# Shaping a nanobody against a Mesonia dehydratase

Target, 3-hydroxyacyl-[acyl-carrier-protein] dehydratase from Mesonia: MLLHQFTSLISEQKETNSLTSVLKINANHEIFEGHFPGQPVTPGVVLIQLFKEEAERFYSKSFKIEQTNQAKFLAVVNPQENNEIELQSVFLEKEDQIQLTGKALQKNNVVLKLKLILKPL

Starting nanobody, numbered sequentially along its chain: QVQLVESGGGVVQAGGSLRLSCAASGSNFIAVSMAWYRQAPGNVRRLVAAIRTEFGITNYEDSVRGRFTISRDNAENTVSLQMNSLKPEDTAIYYCNVKFFDLDRSRFGRSWGQGTQVTVSS

Backbone model:
């Protein structure tokens, strides 16, 4: 809902245990107003939530983030400079959980690496 | 709901210093950025300084650059504004503002404090 208004899906490629999506970020979203006029920076919590939503699309069910492991924010995502972001997700199913290993890229540069532990709602 | 409590305002002579503090509290939220605004009598509320949770990126109004320093305590969701070399034109009500992500609702939100008076006398 909120993240739907924040991004739109350009393309996706679904494999057996992976999903690659290209999203367009709404640089005019209200979260960029006020504090940093003219310098929008995509919050890291938003990028982490986008990966949860990748898993929700892949499995067609709702998840909660149980744990965020080793998130590495390697570059700032400024949607006025580049409003497209590629999300690469690899899924491993373990017992009652999904382990997501993720990379986010802009123009072939890695901007975020993370691992998430997701549980079904 | 995220609630903000400001403190540290008061009366000080020109050339003096004050440190404002603002603590954000609530359940299941992540502060994205925090900021101080000020409003002098007869004027609109204007941004003074902001700090982003990630990377410690800051933004300052030109008139306070070099005199004011915004800082954040990540462990306690507290932002401080160190105000040095105060001038009479810094007299205003200072308001804390937070932009946050509500983890329960997966929604962005914002909250304002009630304000704290800073008066700089000649």

Nothing was measured in a laboratory: the structures were predicted, and each outcome reflects a model's assessment of the interface.

## CDR1 and CDR2 around target His35 and Phe36

The first trial, Ser33Asn/Arg110Ser, ranked far below the starting design, which remained the baseline. In the binder's CDR1, Ser33 had rested against target His35 and hydrogen-bonded to it, while Arg110 in CDR3 only grazed target Glu30 and Glu33. The edited nanobody could not be placed reliably. The larger asparagine may have crowded the histidine, although the two edits were not separated.

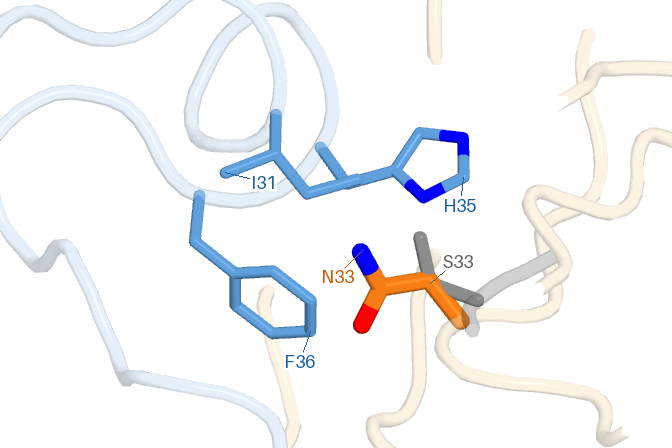
Ser33Asn, with the old side chain in gray, the new one in orange, and target Ile31, His35 and Phe36 in blue. These views use one predicted model apiece and draw its polar contacts as dashes; the text counts only contacts that most of the models share.

With Ala50Asp/Phe55Tyr, both in CDR2, the modelled interface deteriorated sharply. Binder Ala50 had sat against target His35 and Phe36, and binder Phe55 against target Phe73 and Val76. No dependable arrangement emerged afterward. Both edits brought polar groups to largely nonpolar contacts, and burying the charged aspartate could have been especially costly.

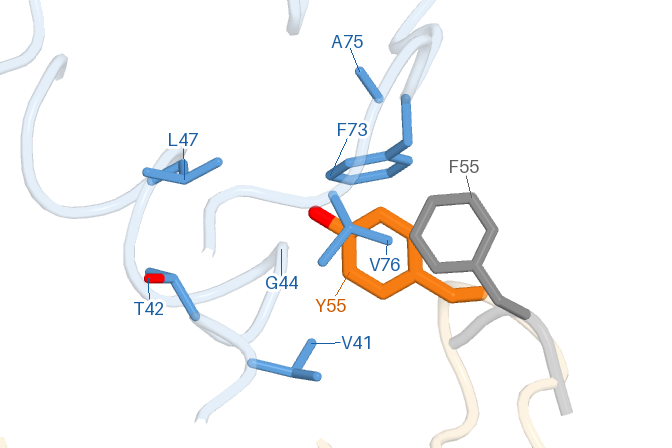
Phe55Tyr beside target Val41, Phe73, Ala75 and Val76.

Glu54Leu/Ile57Leu ranked about level with the baseline and was not kept. Binder Glu54 had touched target Pro43 and hydrogen-bonded to the backbone of Gly44; the leucine lay against target Phe73 instead. Binder position 57 loosened its contact with target Phe36, while binder Arg52 gained a bond to the target's Gln39 backbone and Phe55 reached target Ala75. The gains and losses may have cancelled.

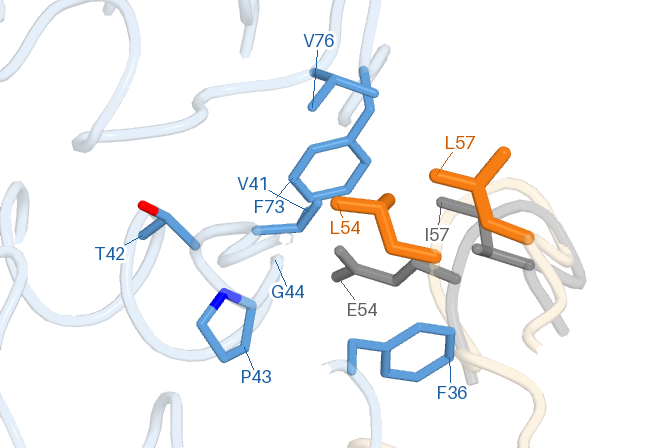
Glu54Leu/Ile57Leu with target Phe36, Pro43, Gly44 and Phe73.

## The target's Ile31 to Val45 stretch

The predicted effect of Ile51Leu/Lys99Gln was negative. Binder position 51 hardly met target Phe36 with either side chain. In CDR3, however, Lys99 had lain along target His35 and hydrogen-bonded to the backbone of Ile31 and Glu33, whereas the shorter glutamine only brushed them. That loss seems the likelier cause, despite a new bond from binder Arg110 to the target's Glu33 backbone.

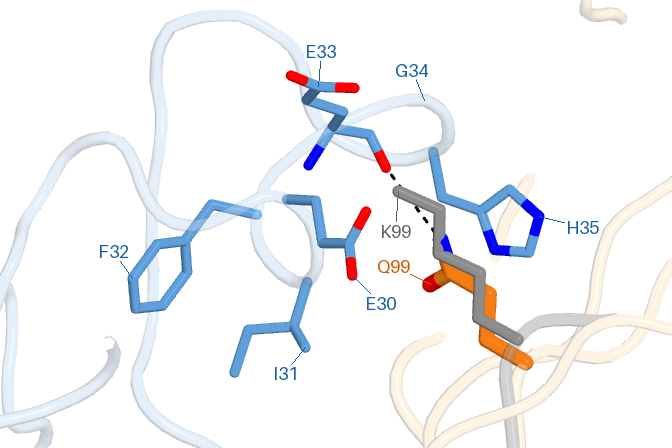
Lys99Gln near target Ile31, Glu33 and His35.

Ile30Leu/Ile57Leu scored below the baseline. Binder Leu30 preserved the contact with target Val45, but Leu57 moved from target Phe36 to Val41, and binder Glu54 came away from target Pro43. Leucine and isoleucine differ only in branching, so the cost probably came from shape, at either position.

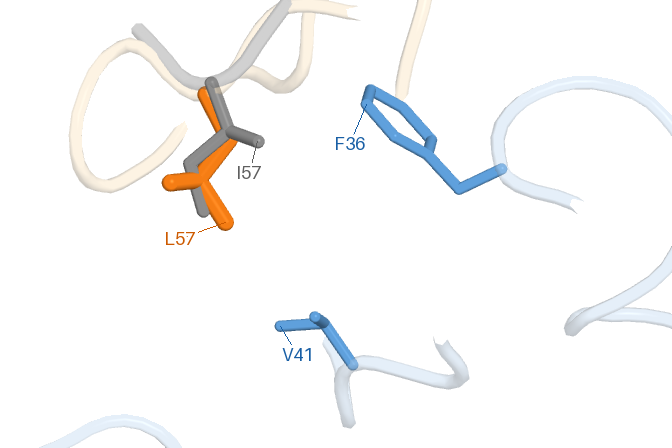
Ile57Leu with target Phe36 and Val41.

Arg52Leu/Asn59Arg was computed to be strongly unfavorable. Binder Arg52 had covered target Phe36 and Val41 and bonded to the latter's backbone. Binder Asn59 had also touched Phe36, while bonding to the backbone of target His35. The variant's placement was too uncertain to interpret. Leucine's side chain cannot hydrogen-bond, and a long, charged arginine may not have fitted at position 59.

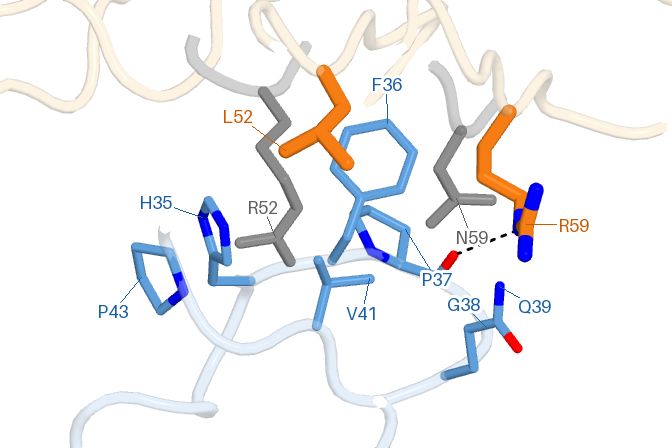
Arg52Leu/Asn59Arg around target His35, Phe36, Pro37 and Val41.

Ser33Asn/Ala35Ser ranked far lower than the baseline. Both original binder residues had nestled against target His35, and the model found no convincing way to seat their replacements. Because Ser33Asn had now accompanied a large drop with different partners, suspicion fell on the asparagine, though it was never tried alone.

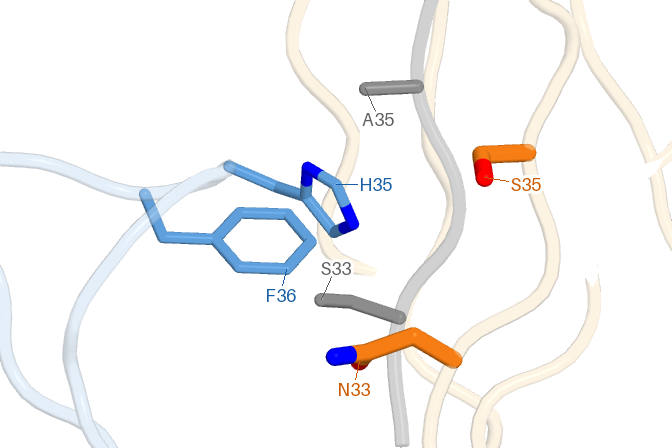
Ser33Asn/Ala35Ser next to target His35 and Phe36.

## CDR3 and the helix bearing target Val45 and Gln49

The modelled interface deteriorated with Phe101Gly/Arg107Ser. The ring of binder Phe101 had lain across target Val45 and Gln49, while glycine, having no side chain, scarcely reached Val45. Binder position 107 only skimmed target Leu2 before and after, so the missing ring was the more plausible cause.

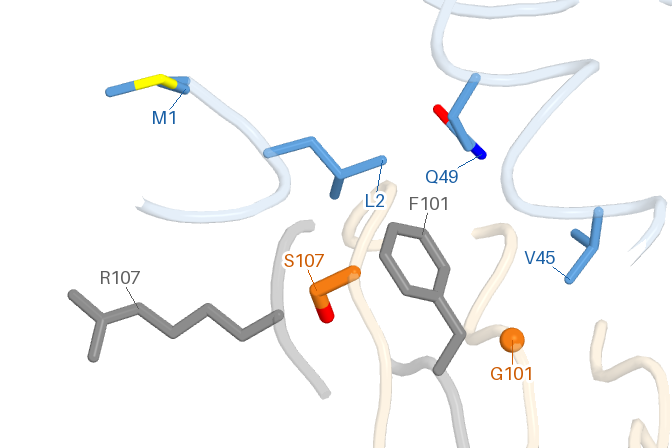
Phe101Gly/Arg107Ser with target Leu2, Val45 and Gln49.

At the same positions, Phe101Tyr/Arg107Tyr made no appreciable predicted difference, and the baseline stood. Binder Tyr101 stayed on target Val45 and hydrogen-bonded to Gln49, while Tyr107 remained peripheral. Set beside the glycine result, this suggested that a large ring suited position 101. Binder Glu54 lost target Pro43 in both trials, so that loss alone was a poor explanation for a drop.

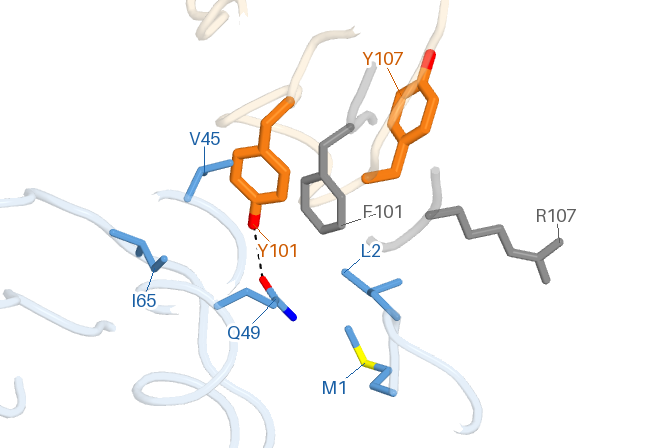
Phe101Tyr/Arg107Tyr with target Leu2, Val45 and Gln49.

Lys99Tyr/Phe101Gly scored far below the baseline. It removed both the lysine that bonded to the target backbone at Ile31 and Glu33 and the ring that covered target Val45 and Gln49. No trustworthy complex resulted, perhaps because CDR3 had been disturbed on the loop and the helix at once.

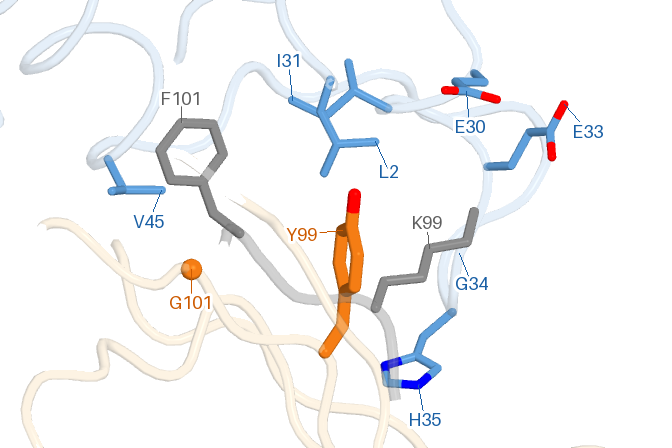
Lys99Tyr/Phe101Gly among target Ile31, Glu33, His35 and Val45.

Ile30Ser/Ser106Ala improved the modelled interface and became the baseline. Binder Ser30 still met target Val45, so that contact did not require a bulky residue. Binder Ala106 settled against target Gln49, which the serine had only brushed. Nearby, binder Phe101 gained target Leu2 and binder Phe108 gained target Phe6, while Arg52 in CDR2 switched its backbone bond from target Val41 to Gln39. Removing the hydroxyl at 106 may have let CDR3 sit closer, but either edit could have contributed.

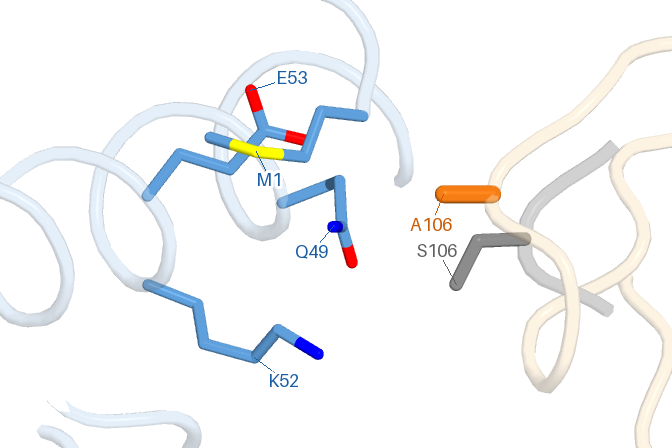
Ser106Ala beside target Gln49, Lys52 and Glu53.

## The target's His35, Phe36 and Pro37 loop

Ser33Pro/Ile57Leu had a strongly negative predicted effect. Binder Pro33 still touched target His35 but lacked the hydroxyl to bond with it, and Leu57 made only marginal contact. Although framework Tyr37 picked up a bond to that histidine, binder Lys99 lost its bond to target Ile31 and Ala106 left target Gln49. Proline's rigid backbone may have disturbed how the loops sat.

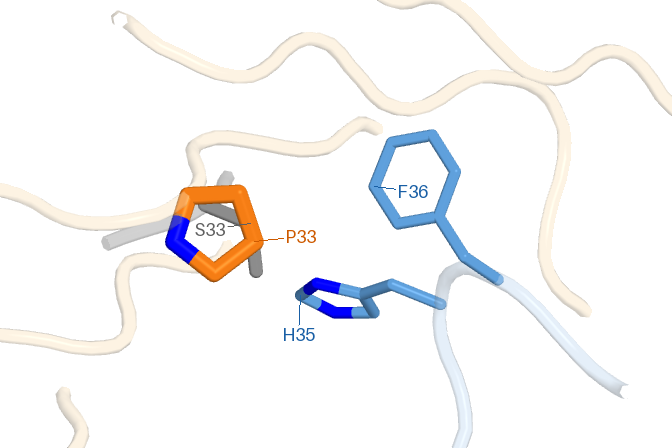
Ser33Pro with target His35 and Phe36.

Arg52Gln/Lys99Leu ranked higher, and both edits were carried forward. They gave up hydrogen bonds to the target backbone, and the nanobody shifted. Binder Gln52 now touched target His35 as well as Phe36 and Val41, while binder Leu99 kept the contacts with target Ile31 and His35. The histidine left binder Ser33 and Ala35 and met Val32, and binder Glu54 and Phe55 both reached target Phe73. Closer nonpolar packing, with less charge to bury, may have outweighed the lost bonds. If so, the earlier glutamine at 99 suffered because it surrendered the packing too.

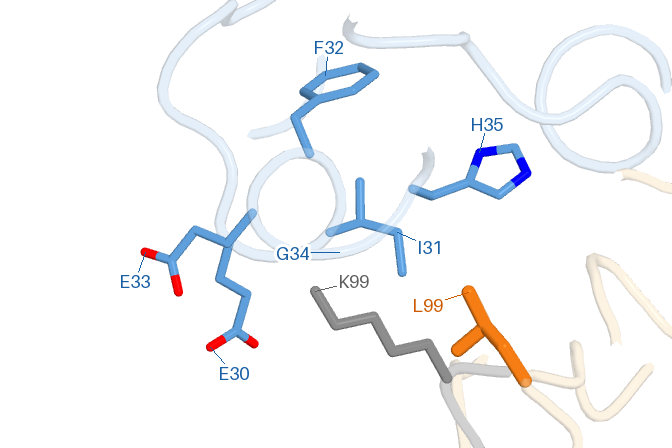
Lys99Leu near target Ile31, Glu33 and His35.

Ile51Phe/Leu103Val was computed to be unfavorable. Binder position 51 still only grazed target Phe36, and position 103 lost its faint contact with target Val45. These local changes explained little. The effect may have been indirect, since binder Ser30, Glu54 and Asn59 drew away from target Val45, Phe73 and Phe36, respectively.

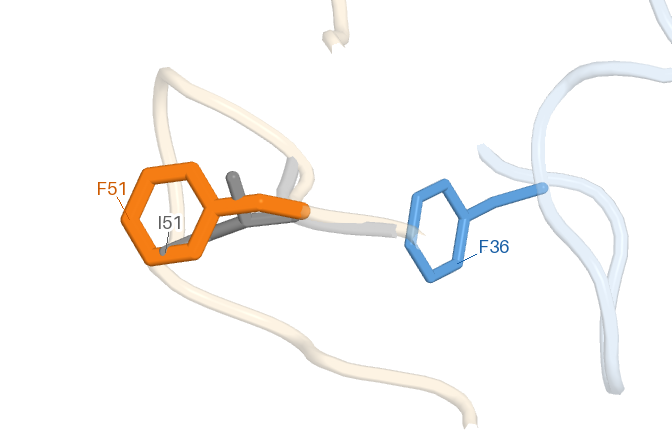
Ile51Phe beside target Phe36.

With Asn59Leu/Leu99Ile, the design ranked far lower. Binder Leu59 retained target Pro37 but lost Phe36, and binder Ile99 met target Gly34 in place of Ile31 and His35. Both new residues were hydrophobic, yet each left an aromatic partner, suggesting that this loop needed the proper shape as well as a nonpolar surface.

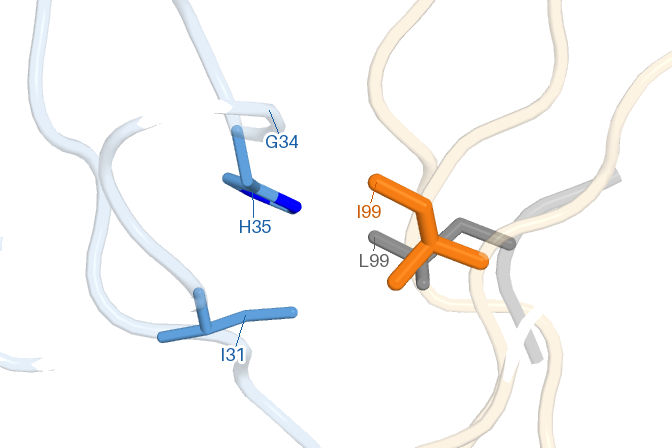
Leu99Ile with target Ile31, Gly34 and His35.

Ile57Leu/Asn59Phe scored above the baseline and replaced it. The partners at the edited positions were unchanged: target Phe36 for binder Leu57, and target Phe36 and Pro37 for binder Phe59. Elsewhere, binder Gln52 lost target Val41. An aromatic ring can lie broadly against both phenylalanine and proline, which might explain the gain. Ile57Leu had not accompanied an improvement before, making Phe59 the likelier contributor, though those trials used different baselines and neither edit was isolated.

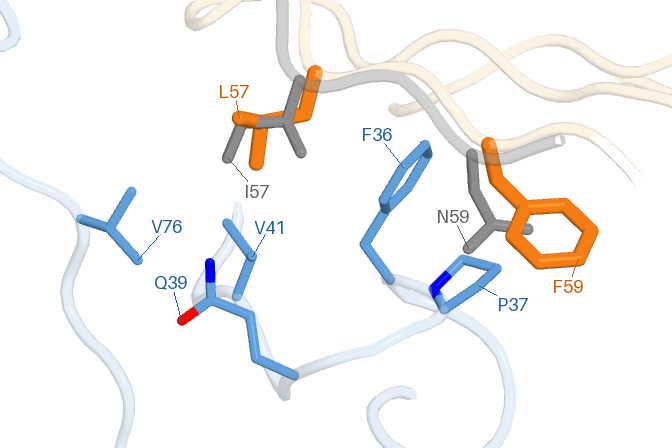
Ile57Leu/Asn59Phe around target Phe36, Pro37 and Val41.

## Binder position 101 and the contacts flanking target His35

The predicted effect of Leu99Tyr/Phe101His was negative. Binder Tyr99 stayed against target His35 and exchanged packing on Ile31 for a bond to its backbone. Binder Phe101 had by now spanned target Leu3, Val45, Val46 and Gln49, but the smaller, more polar histidine kept only Val45. A hydrogen bond that binder Gln52 made to target His35 in the baseline also disappeared. New backbone bonding apparently did not repay these losses.

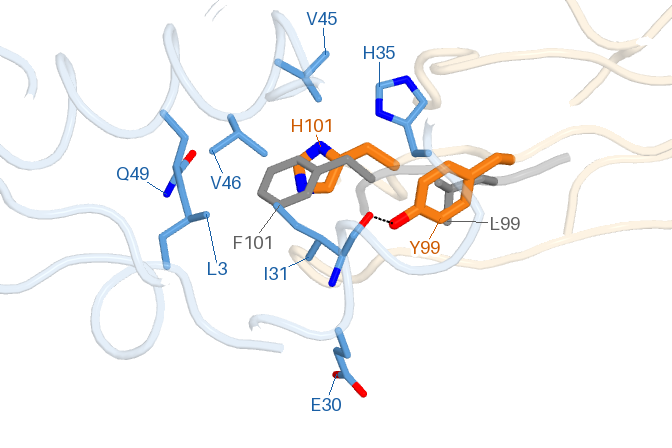
Leu99Tyr/Phe101His among target Leu3, Ile31, His35, Val45, Val46 and Gln49.

Phe59Leu/Phe101Lys made the modelled interface deteriorate severely. It took one binder ring away from target Phe36 and Pro37 and another from the patch around target Val45 and Val46, leaving no reliable placement. A charged lysine probably suited that mostly hydrophobic patch poorly, but leucine at 59 had also featured in an earlier large drop, so both edits remained suspect.

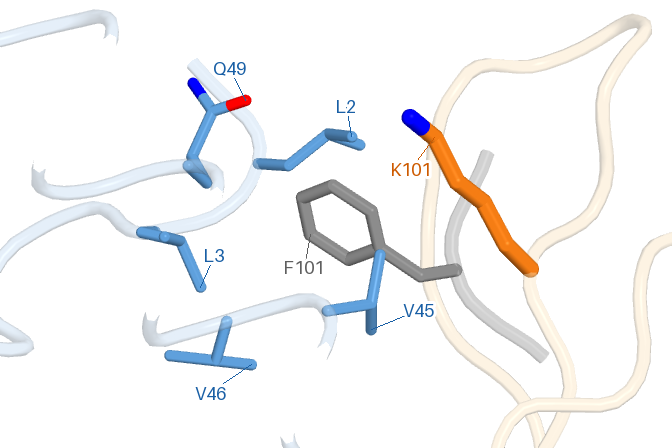
Phe101Lys with target Leu3, Val45, Val46 and Gln49.

## The interface as a whole

The best design combined Ile30Ser/Arg52Gln/Ile57Leu/Asn59Phe/Lys99Leu/Ser106Ala. It ranked far above the starting nanobody, and its interface was predicted with confidence.

Its sequence: QVQLVESGGGVVQAGGSLRLSCAASGSNFSAVSMAWYRQAPGNVRRLVAAIQTEFGLTFYEDSVRGRFTISRDNAENTVSLQMNSLKPEDTAIYYCNVLFFDLDRARFGRSWGQGTQVTVSS

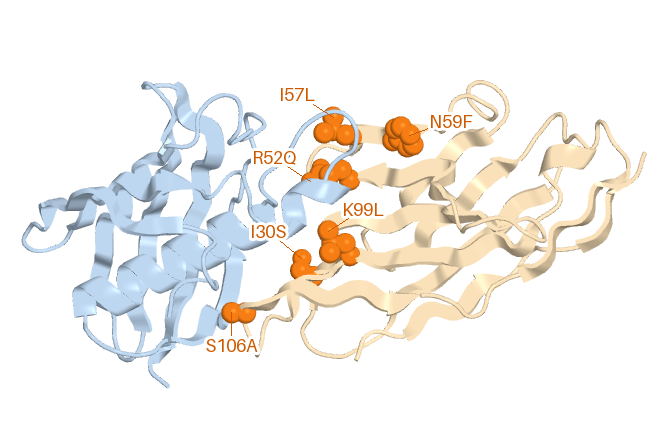
The whole final complex, with the target in pale blue, the binder in pale orange and the side chains that differ from the start as orange spheres.

The predictions favored a binder that enclosed the target's His35, Phe36 and Pro37 loop with closely fitting, mostly nonpolar side chains. Binder Val32, Gln52 and Leu99 surrounded the histidine, with the neutral glutamine supplying a hydrogen bond and the leucine extending to target Ile31. A small Ala50, an aliphatic Leu57 and an aromatic Phe59 on the binder met target Phe36, and Phe59 also covered target Pro37.

Around this loop, the modelled interface rested largely on aromatic rings. Binder Phe55 lay against target Phe73, Ala75 and Val76, beside a bond from binder Glu54 to the target's Gly44 backbone. Binder Phe101 covered target Leu3, Val45, Val46 and Gln49, with tyrosine tolerated on the starting design, and binder Phe108 bridged target Phe6, His29, Ile31, Pro43 and Val46. Small residues sufficed at binder positions 30 and 106.

Because edits came in pairs, the individual things to avoid remain inferences. The predictions disfavored designs with asparagine or proline at binder position 33, aspartate at 50, leucine or arginine at 59, glutamine, isoleucine or tyrosine at 99, and glycine, histidine or lysine at 101. Overall, they favored keeping the target's rings and hydrophobic patches snugly covered, even at the cost of some hydrogen bonds to its backbone.